Interviewer: The binder covers a patch on a response regulator from Enterobacterales, made up of one helix face, the start of a second helix and the adjoining loops.

The target sequence is MSAKVWLVDDDLSVRESLGFLLKTVDYEVADFGDLATFDAVASAEALPLRGCLLVDVRLPGMDGLNWLTEQRARHPLLPVILMTAYGTLDVCRSTFQEGTFDIFTKPLDIEPLLATLHRAMNESEQRAVQQG

The starting design, an 84-residue minibinder, is KIIIIFIIDLGQNSEEVKRLAEFFSIFFRKKEVREEDDGTFVLVFELEAEEKLAKKIFKAFKKRFGDKLRIEKEKKEKKEEKEE

Predicted starting complex, target first:
Amino acid sequence: MSAKVWLVDDDLSVRESLGFLLKTVDYEVADFGDLATFDAVASAEALPLRGCLLVDVRLPGMDGLNWLTEQRARHPLLPVILMTAYGTLDVCRSTFQEGTFDIFTKPLDIEPLLATLHRAMNESEQRAVQQG
Amino acid sequence: KIIIIFIIDLGQNSEEVKRLAEFFSIFFRKKEVREEDDGTFVLVFELEAEEKLAKKIFKAFKKRFGDKLRIEKEKKEKKEEKEE
Repeated sequence: MSAKVWLVDDDLSVRESLGFLLKTVDYEVADFGDLATFDAVASAEALPLRGCLLVDVRLPGMDGLNWLTEQRARHPLLPVILMTAYGTLDVCRSTFQEGTFDIFTKPLDIEPLLATLHRAMNESEQRAVQQG
Repeated sequence: KIIIIFIIDLGQNSEEVKRLAEFFSIFFRKKEVREEDDGTFVLVFELEAEEKLAKKIFKAFKKRFGDKLRIEKEKKEKKEEKEE
């Protein structure tokens, strides 16, 4: 089973566009419109989630970083990549840098995004091997 | 690396053209509106990528949007001469 890109963004256009792009380059994608739906699916899994989590920082429930802290504890094999609006990157970095694998601004530059996803997928795999 | 140029004909104001423009807006900040020789207006985006990735994207986008999207390729020749 290949690792998945777990995508959480309330913007349907973002989910559809990223889903299409990522599937074009052979990633398996699971997408969600809100944090609650992602949490429900993640909590129902018997095995640790693998791959990476690509999530919008402006979703309801991201206030105060509590959700991210809980997700990192629940899913240690799942590197987190944040997406944010352009112009807010510096604030996002200062707030989230220690808790995330990488942070991207929208619009999402395709080639750097895919390079980061590749690294995050490898990181997840390495964590799984080391945990063994 | 090669450059792929995506050209969206704004003369057709269909829901499919709107969705195509939204898709490209997710991935491109910089865009250009250009008037063609026949007086139509087009929206132009560029993608610079490694050849293998560029070919995959070209093939997938042509299959998905081919009758609504004009796609052109440019070689790296100028980039190699100027930068290398």

How do the two meet?

Designer: Each effect I describe rests on how a prediction model scores the interface, so structures and outcomes alike are computed, not measured. The target offers a hydrophobic patch of Val14, Leu18, Phe20, Leu21 and Ile110, bordered by acidic Glu16, Asp26 and Glu111. The binder covers it with Phe23, Ile26 and Phe27 from its first helix, Ile57, Ala60 and Phe61 from its second, and Leu47 from its third strand.

Interviewer: What does the first trial, L43V+R64K, do?

Designer: It is predicted to be neutral. Binder position 43, on the third strand, has no consistent contact in either form. At 64, on the second helix, lysine lies against target Phe20 as arginine does, and both have long aliphatic stems suited to that. The starting design remains the current lead.

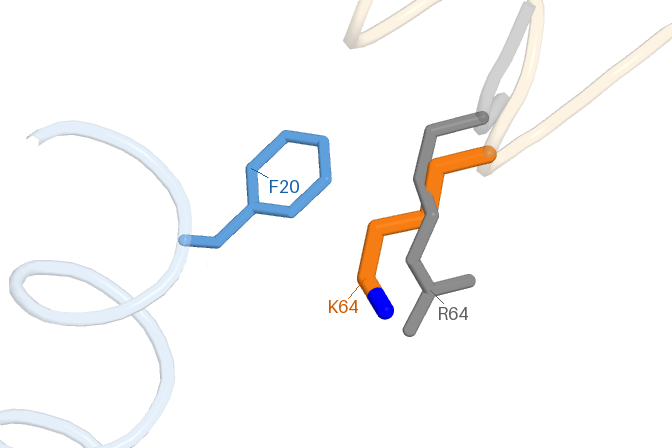
R64K beside target Phe20, with the old side chain gray, the new one orange and target residues blue. In every panel, a dashed line is a polar contact in that particular model; only those that persist from model to model count as bonds in the text.

Interviewer: And F23M+R64K?

Designer: The rank is about unchanged, so neither is kept. Binder Met23 gives up the ring's contact with target Phe20, but touches Glu16 and makes a backbone hydrogen bond to Ser17. These changes may offset one another. Lys64 again rests on target Phe20.

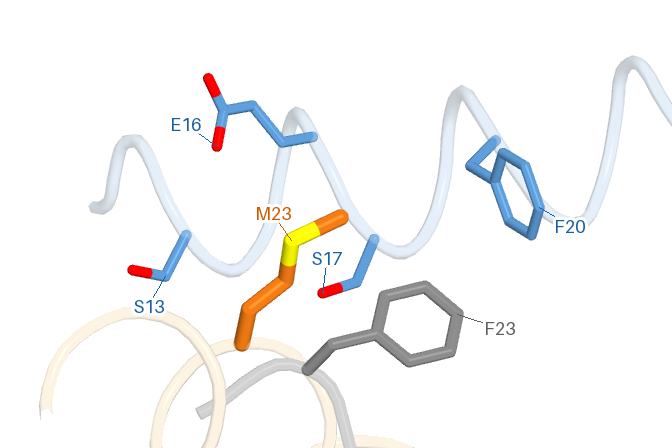
F23M with target Ser13, Glu16, Ser17 and Phe20.

Interviewer: How does F23K+L53I fare?

Designer: It ranks lower. In the current lead, binder Phe23 covers target Ser17 and Phe20, while Leu53, on the second helix, meets target Glu111 and Leu114. The variant cannot be placed reliably, so its contacts are unknown. A charge replacing an aromatic ring is a plausible cause, though either substitution could contribute.

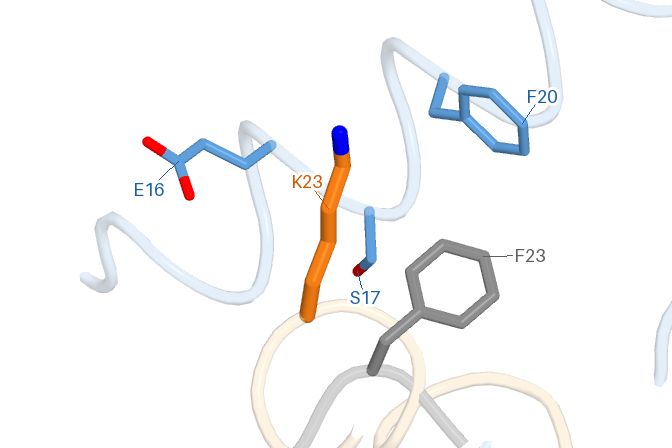
F23K with target Glu16, Ser17 and Phe20.

Interviewer: What about I26K+R64Q?

Designer: That is a predicted loss, again with an uncertain binding arrangement. Binder Ile26 normally sits against target Val14 and Ser17, its backbone hydrogen-bonded to that of Leu108. Lysine may suit this partly hydrophobic site poorly, but glutamine also shortens the side chain that rests on target Phe20.

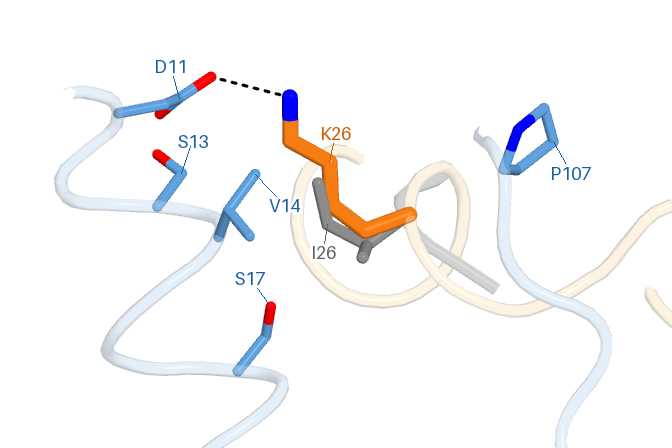
I26K with target Asp11, Ser13, Val14, Ser17 and Pro107.

Interviewer: What comes of F27M+A60L?

Designer: The pair is predicted to be deleterious. Binder Phe27 occupies the middle of the patch, on target Ser17, Leu18, Leu21 and Ile110, and Ala60 lies against target Phe20 and Thr24. Leucine might crowd the space at 60, or flexible methionine might fit poorly at 27, but there is no dependable structure to decide between them.

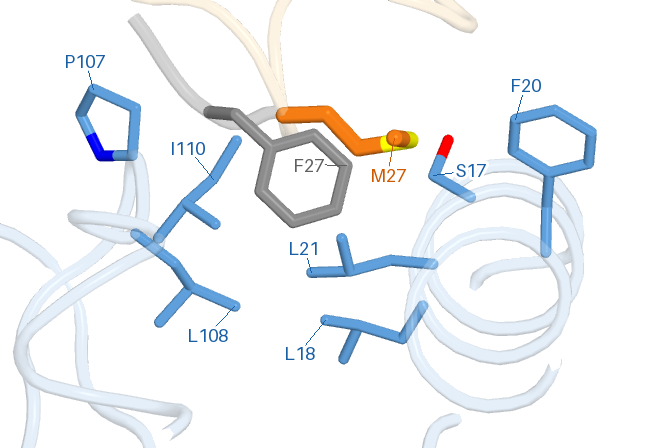
F27M with target Ser17, Leu18, Leu21 and Ile110 among the surrounding residues.

Interviewer: And L47Q+E50F?

Designer: It ranks about level, and the current lead stays. Binder Gln47 only grazes target Ile110, where leucine makes firm contact. In the nearby loop, Phe50 removes a negative charge from beside target Glu111 and keeps the backbone hydrogen bond to it. Reduced repulsion may balance the lost packing.

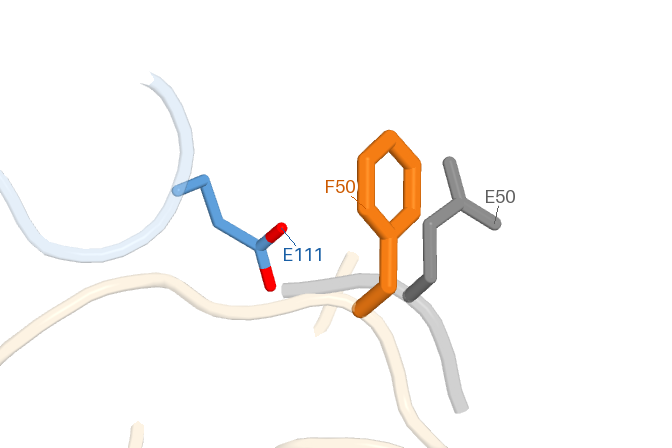
E50F with target Glu111.

Interviewer: What happens with E22R+L53N?

Designer: There is a large predicted gain, and this becomes the current lead. On the binder's first helix, Glu22 hardly reaches target Ser13, whereas Arg22 hydrogen-bonds to it and forms a salt bridge with target Asp11. Binder Asn53 trades leucine's packing against target Glu111 and Leu114 for a hydrogen bond to Glu111 and contact with Val25. Both substitutions give the acidic rim polar partners, which probably helps, but their shares cannot be separated.

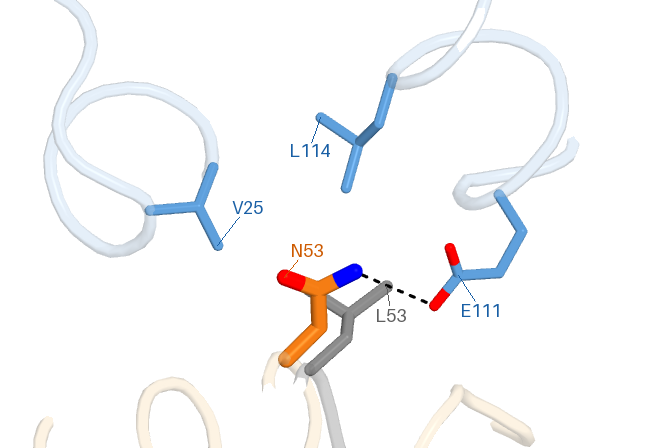
L53N with target Val25, Glu111 and Leu114.

Interviewer: How does I26V+E50K compare with that design?

Designer: It is inferior by the score. Binder Val26 keeps target Val14 and the backbone bond to Leu108, while Lys50 contacts target Glu111 much as glutamate does, with no salt bridge. The losses lie elsewhere: binder Arg22 drops its hydrogen bond to target Ser13, and binder Leu47 and Phe61 leave target Ile110 and Leu21, respectively. The binder may be seated differently.

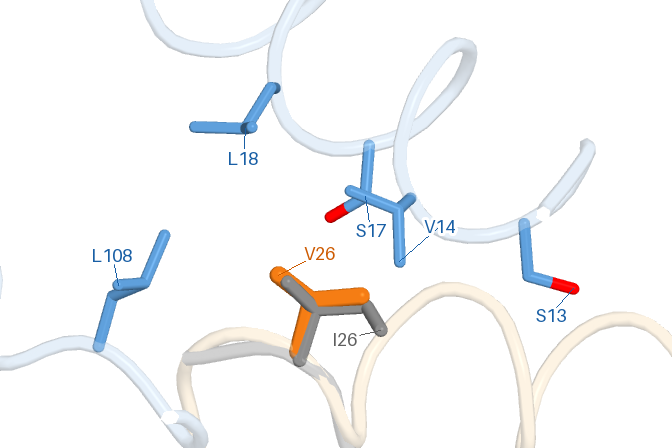
I26V with target Ser13, Val14, Ser17, Leu18 and Leu108.

Interviewer: And F27L+T40H?

Designer: It ranks higher, so both substitutions are carried forward. Binder Leu27 retains target Ser17, Leu18 and Leu21 but no longer reaches Leu108 or Ile110. Binder Ile26 picks up target Ser13, and Arg29 gains a hydrogen bond to target Thr105. Position 40, on the third strand, makes no lasting contact before or after, so a better fit by the smaller leucine is the likelier explanation, though unproven.

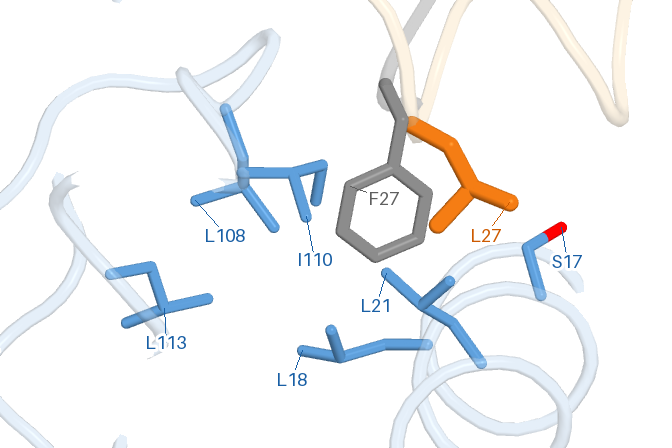
F27L with target Ser17, Leu18, Leu21, Leu108, Ile110 and Leu113.

Interviewer: What does E50K+A60G do?

Designer: Predicted binding is essentially unchanged, and neither is adopted. Binder Lys50 removes the like charge beside target Glu111, while Gly60 lacks the methyl group that meets target Thr24. Nearby residues add contacts, including binder Phe65 with target Phe20, but the bond to target Thr105 disappears. The effects may cancel.

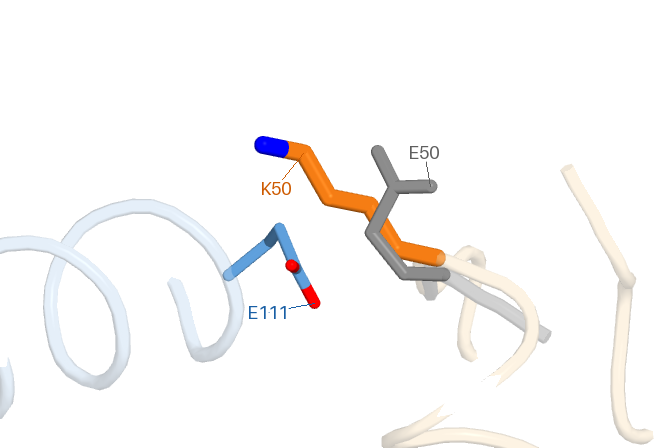
E50K with target Glu111.

Interviewer: What about E50K+K56L?

Designer: Predicted binding is much weaker. Binder Lys56, on the second helix, forms a salt bridge with target Asp26, whereas leucine cannot and merely brushes target Thr24 and Val25. Binder Asn53 and Ile57 also lose target Val25, although Lys50 makes a backbone bond to target Glu111. Since E50K also appears in the preceding neutral pair, suspicion falls on the missing salt bridge.

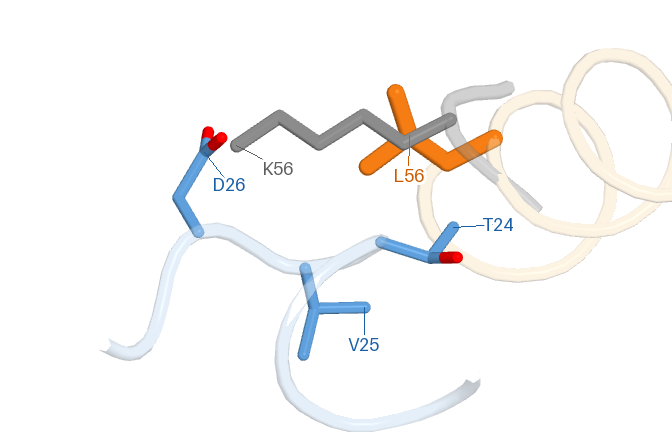
K56L with target Thr24, Val25 and Asp26.

Interviewer: How does I26V+A49L do?

Designer: It brings a large predicted loss. On the third strand, binder Leu49 adds target Ile110 to alanine's contact with Glu111. Val26 keeps its backbone bond, but both it and Arg22 lose their packing against target Ser13. Binder Arg29 exchanges hydrogen bonds to target Thr105 and Pro107 for a salt bridge with Asp109. Valine, one carbon smaller than isoleucine, may support this edge less well.

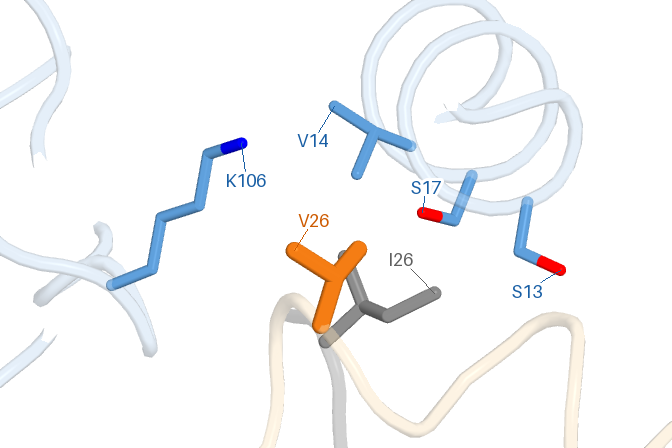
I26V with target Ser13, Val14, Ser17 and Lys106.

Interviewer: And I26V+F65Y?

Designer: This trial ranks lower. Binder Tyr65, on the second helix, meets target Phe20 more fully than phenylalanine does. However, Val26 only skims target Val14, and the backbone bond with target Leu108 passes to binder Leu27. Binder Phe23 and Leu27 also lose target Phe20 and Leu21, respectively, suggesting that the first helix has slipped.

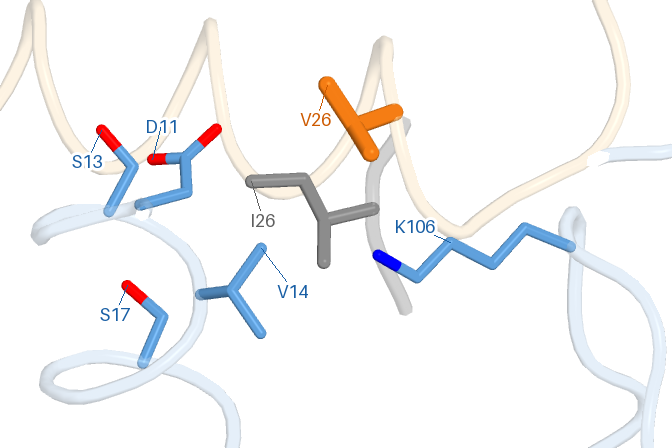
I26V with target Asp11, Ser13, Val14, Ser17 and Lys106.

Interviewer: What comes of F28A+A49L?

Designer: It is superior by the score and becomes the current lead. Binder Phe28, in a loop, touches target Ile110, and alanine gives that up. Leu49 reaches Ile110 from the strand while keeping target Glu111, so one hydrophobic side chain may be taking over from another. Neither substitution is isolated, but this result makes I26V the likelier source of the loss with I26V+A49L.

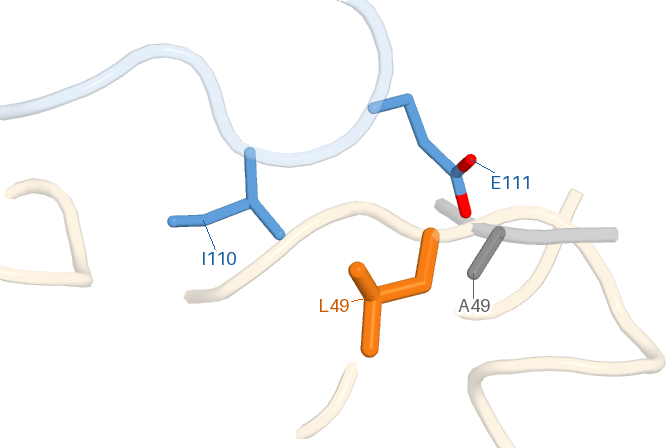
A49L with target Ile110 and Glu111.

Interviewer: What about I26Q+I57W?

Designer: It is predicted to be strongly deleterious. Binder Gln26 hydrogen-bonds to target Ser13 but loses the backbone bond to Leu108. Trp57 extends beyond isoleucine's partners, target Leu21 and Val25, to Thr24, Ile110 and Leu114. Meanwhile binder Leu47 and Leu49 lose target Ile110, and Leu27 loses target Leu18. The bulky ring may win its contacts by displacing its neighbours, though the change at 26 could matter as much.

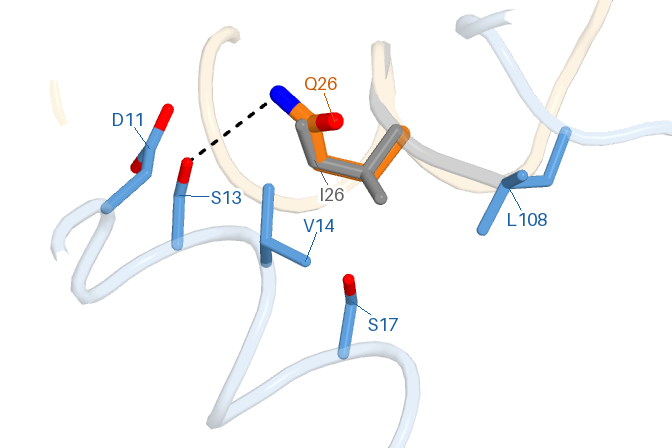
I26Q with target Asp11, Ser13, Val14, Ser17 and Leu108.

Interviewer: And F23M+E50K?

Designer: It ranks far lower. Binder Met23 keeps target Glu16, Ser17 and Phe20 and adds a backbone bond to Ser17, while Lys50 preserves the contacts with target Glu111. Elsewhere the packing shifts: binder Leu27 trades target Leu18 for Ile110, Leu49 loses target Glu111, and Ile57 loses target Val25. The contacts do not readily explain so large a drop. Each substitution appears earlier in a neutral pair, so the surrounding sequence seems to matter.

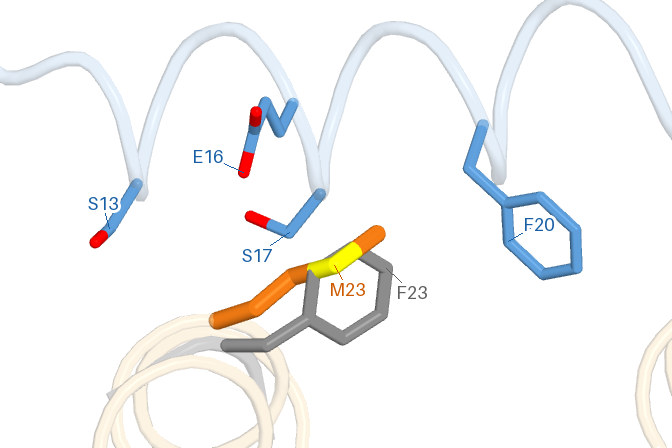
F23M with target Ser13, Glu16, Ser17 and Phe20.

Interviewer: Which design is best overall?

Designer: The one carrying E22R+F27L+F28A+T40H+A49L+L53N, which ranks far higher than the start and has a confidently predicted interface.

Its sequence is KIIIIFIIDLGQNSEEVKRLARFFSILARKKEVREEDDGHFVLVFELELEEKNAKKIFKAFKKRFGDKLRIEKEKKEKKEEKEE

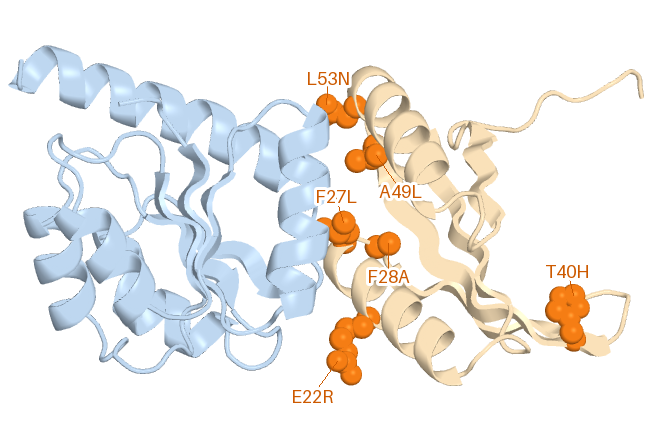
The whole final complex, with the target pale blue, the binder pale orange and side chains that differ from the start as orange spheres.

Interviewer: So what does this target want from a binder?

Designer: The predictions favor a closely fitted hydrophobic centre. On the binder's first helix, that means Phe23 against target Phe20, Leu27 against target Leu18 and Leu21, and Ile26 against target Val14, with its backbone bonded to Leu108. Binder Leu47 and Leu49 cover target Ile110, Ile57 covers target Leu21 and Val25, and Ala60, Phe61 and Arg64 surround target Phe20.

At the rim, they favor polar partners: binder Lys56 for target Asp26, and binder Asn53 and the backbone of position 50 for target Glu111. Binder Arg22 sits by target Ser13, although its salt bridge to Asp11 does not persist in the final model.

They disfavor replacing Ile26, since every trial that does so ranks lower, even with valine. Leucine at 56, tryptophan at 57 and replacements for Phe23 also look risky, and lysine at 50 brings no evident benefit despite the acid beside it. Because the substitutions come in pairs, each of these preferences is an inference.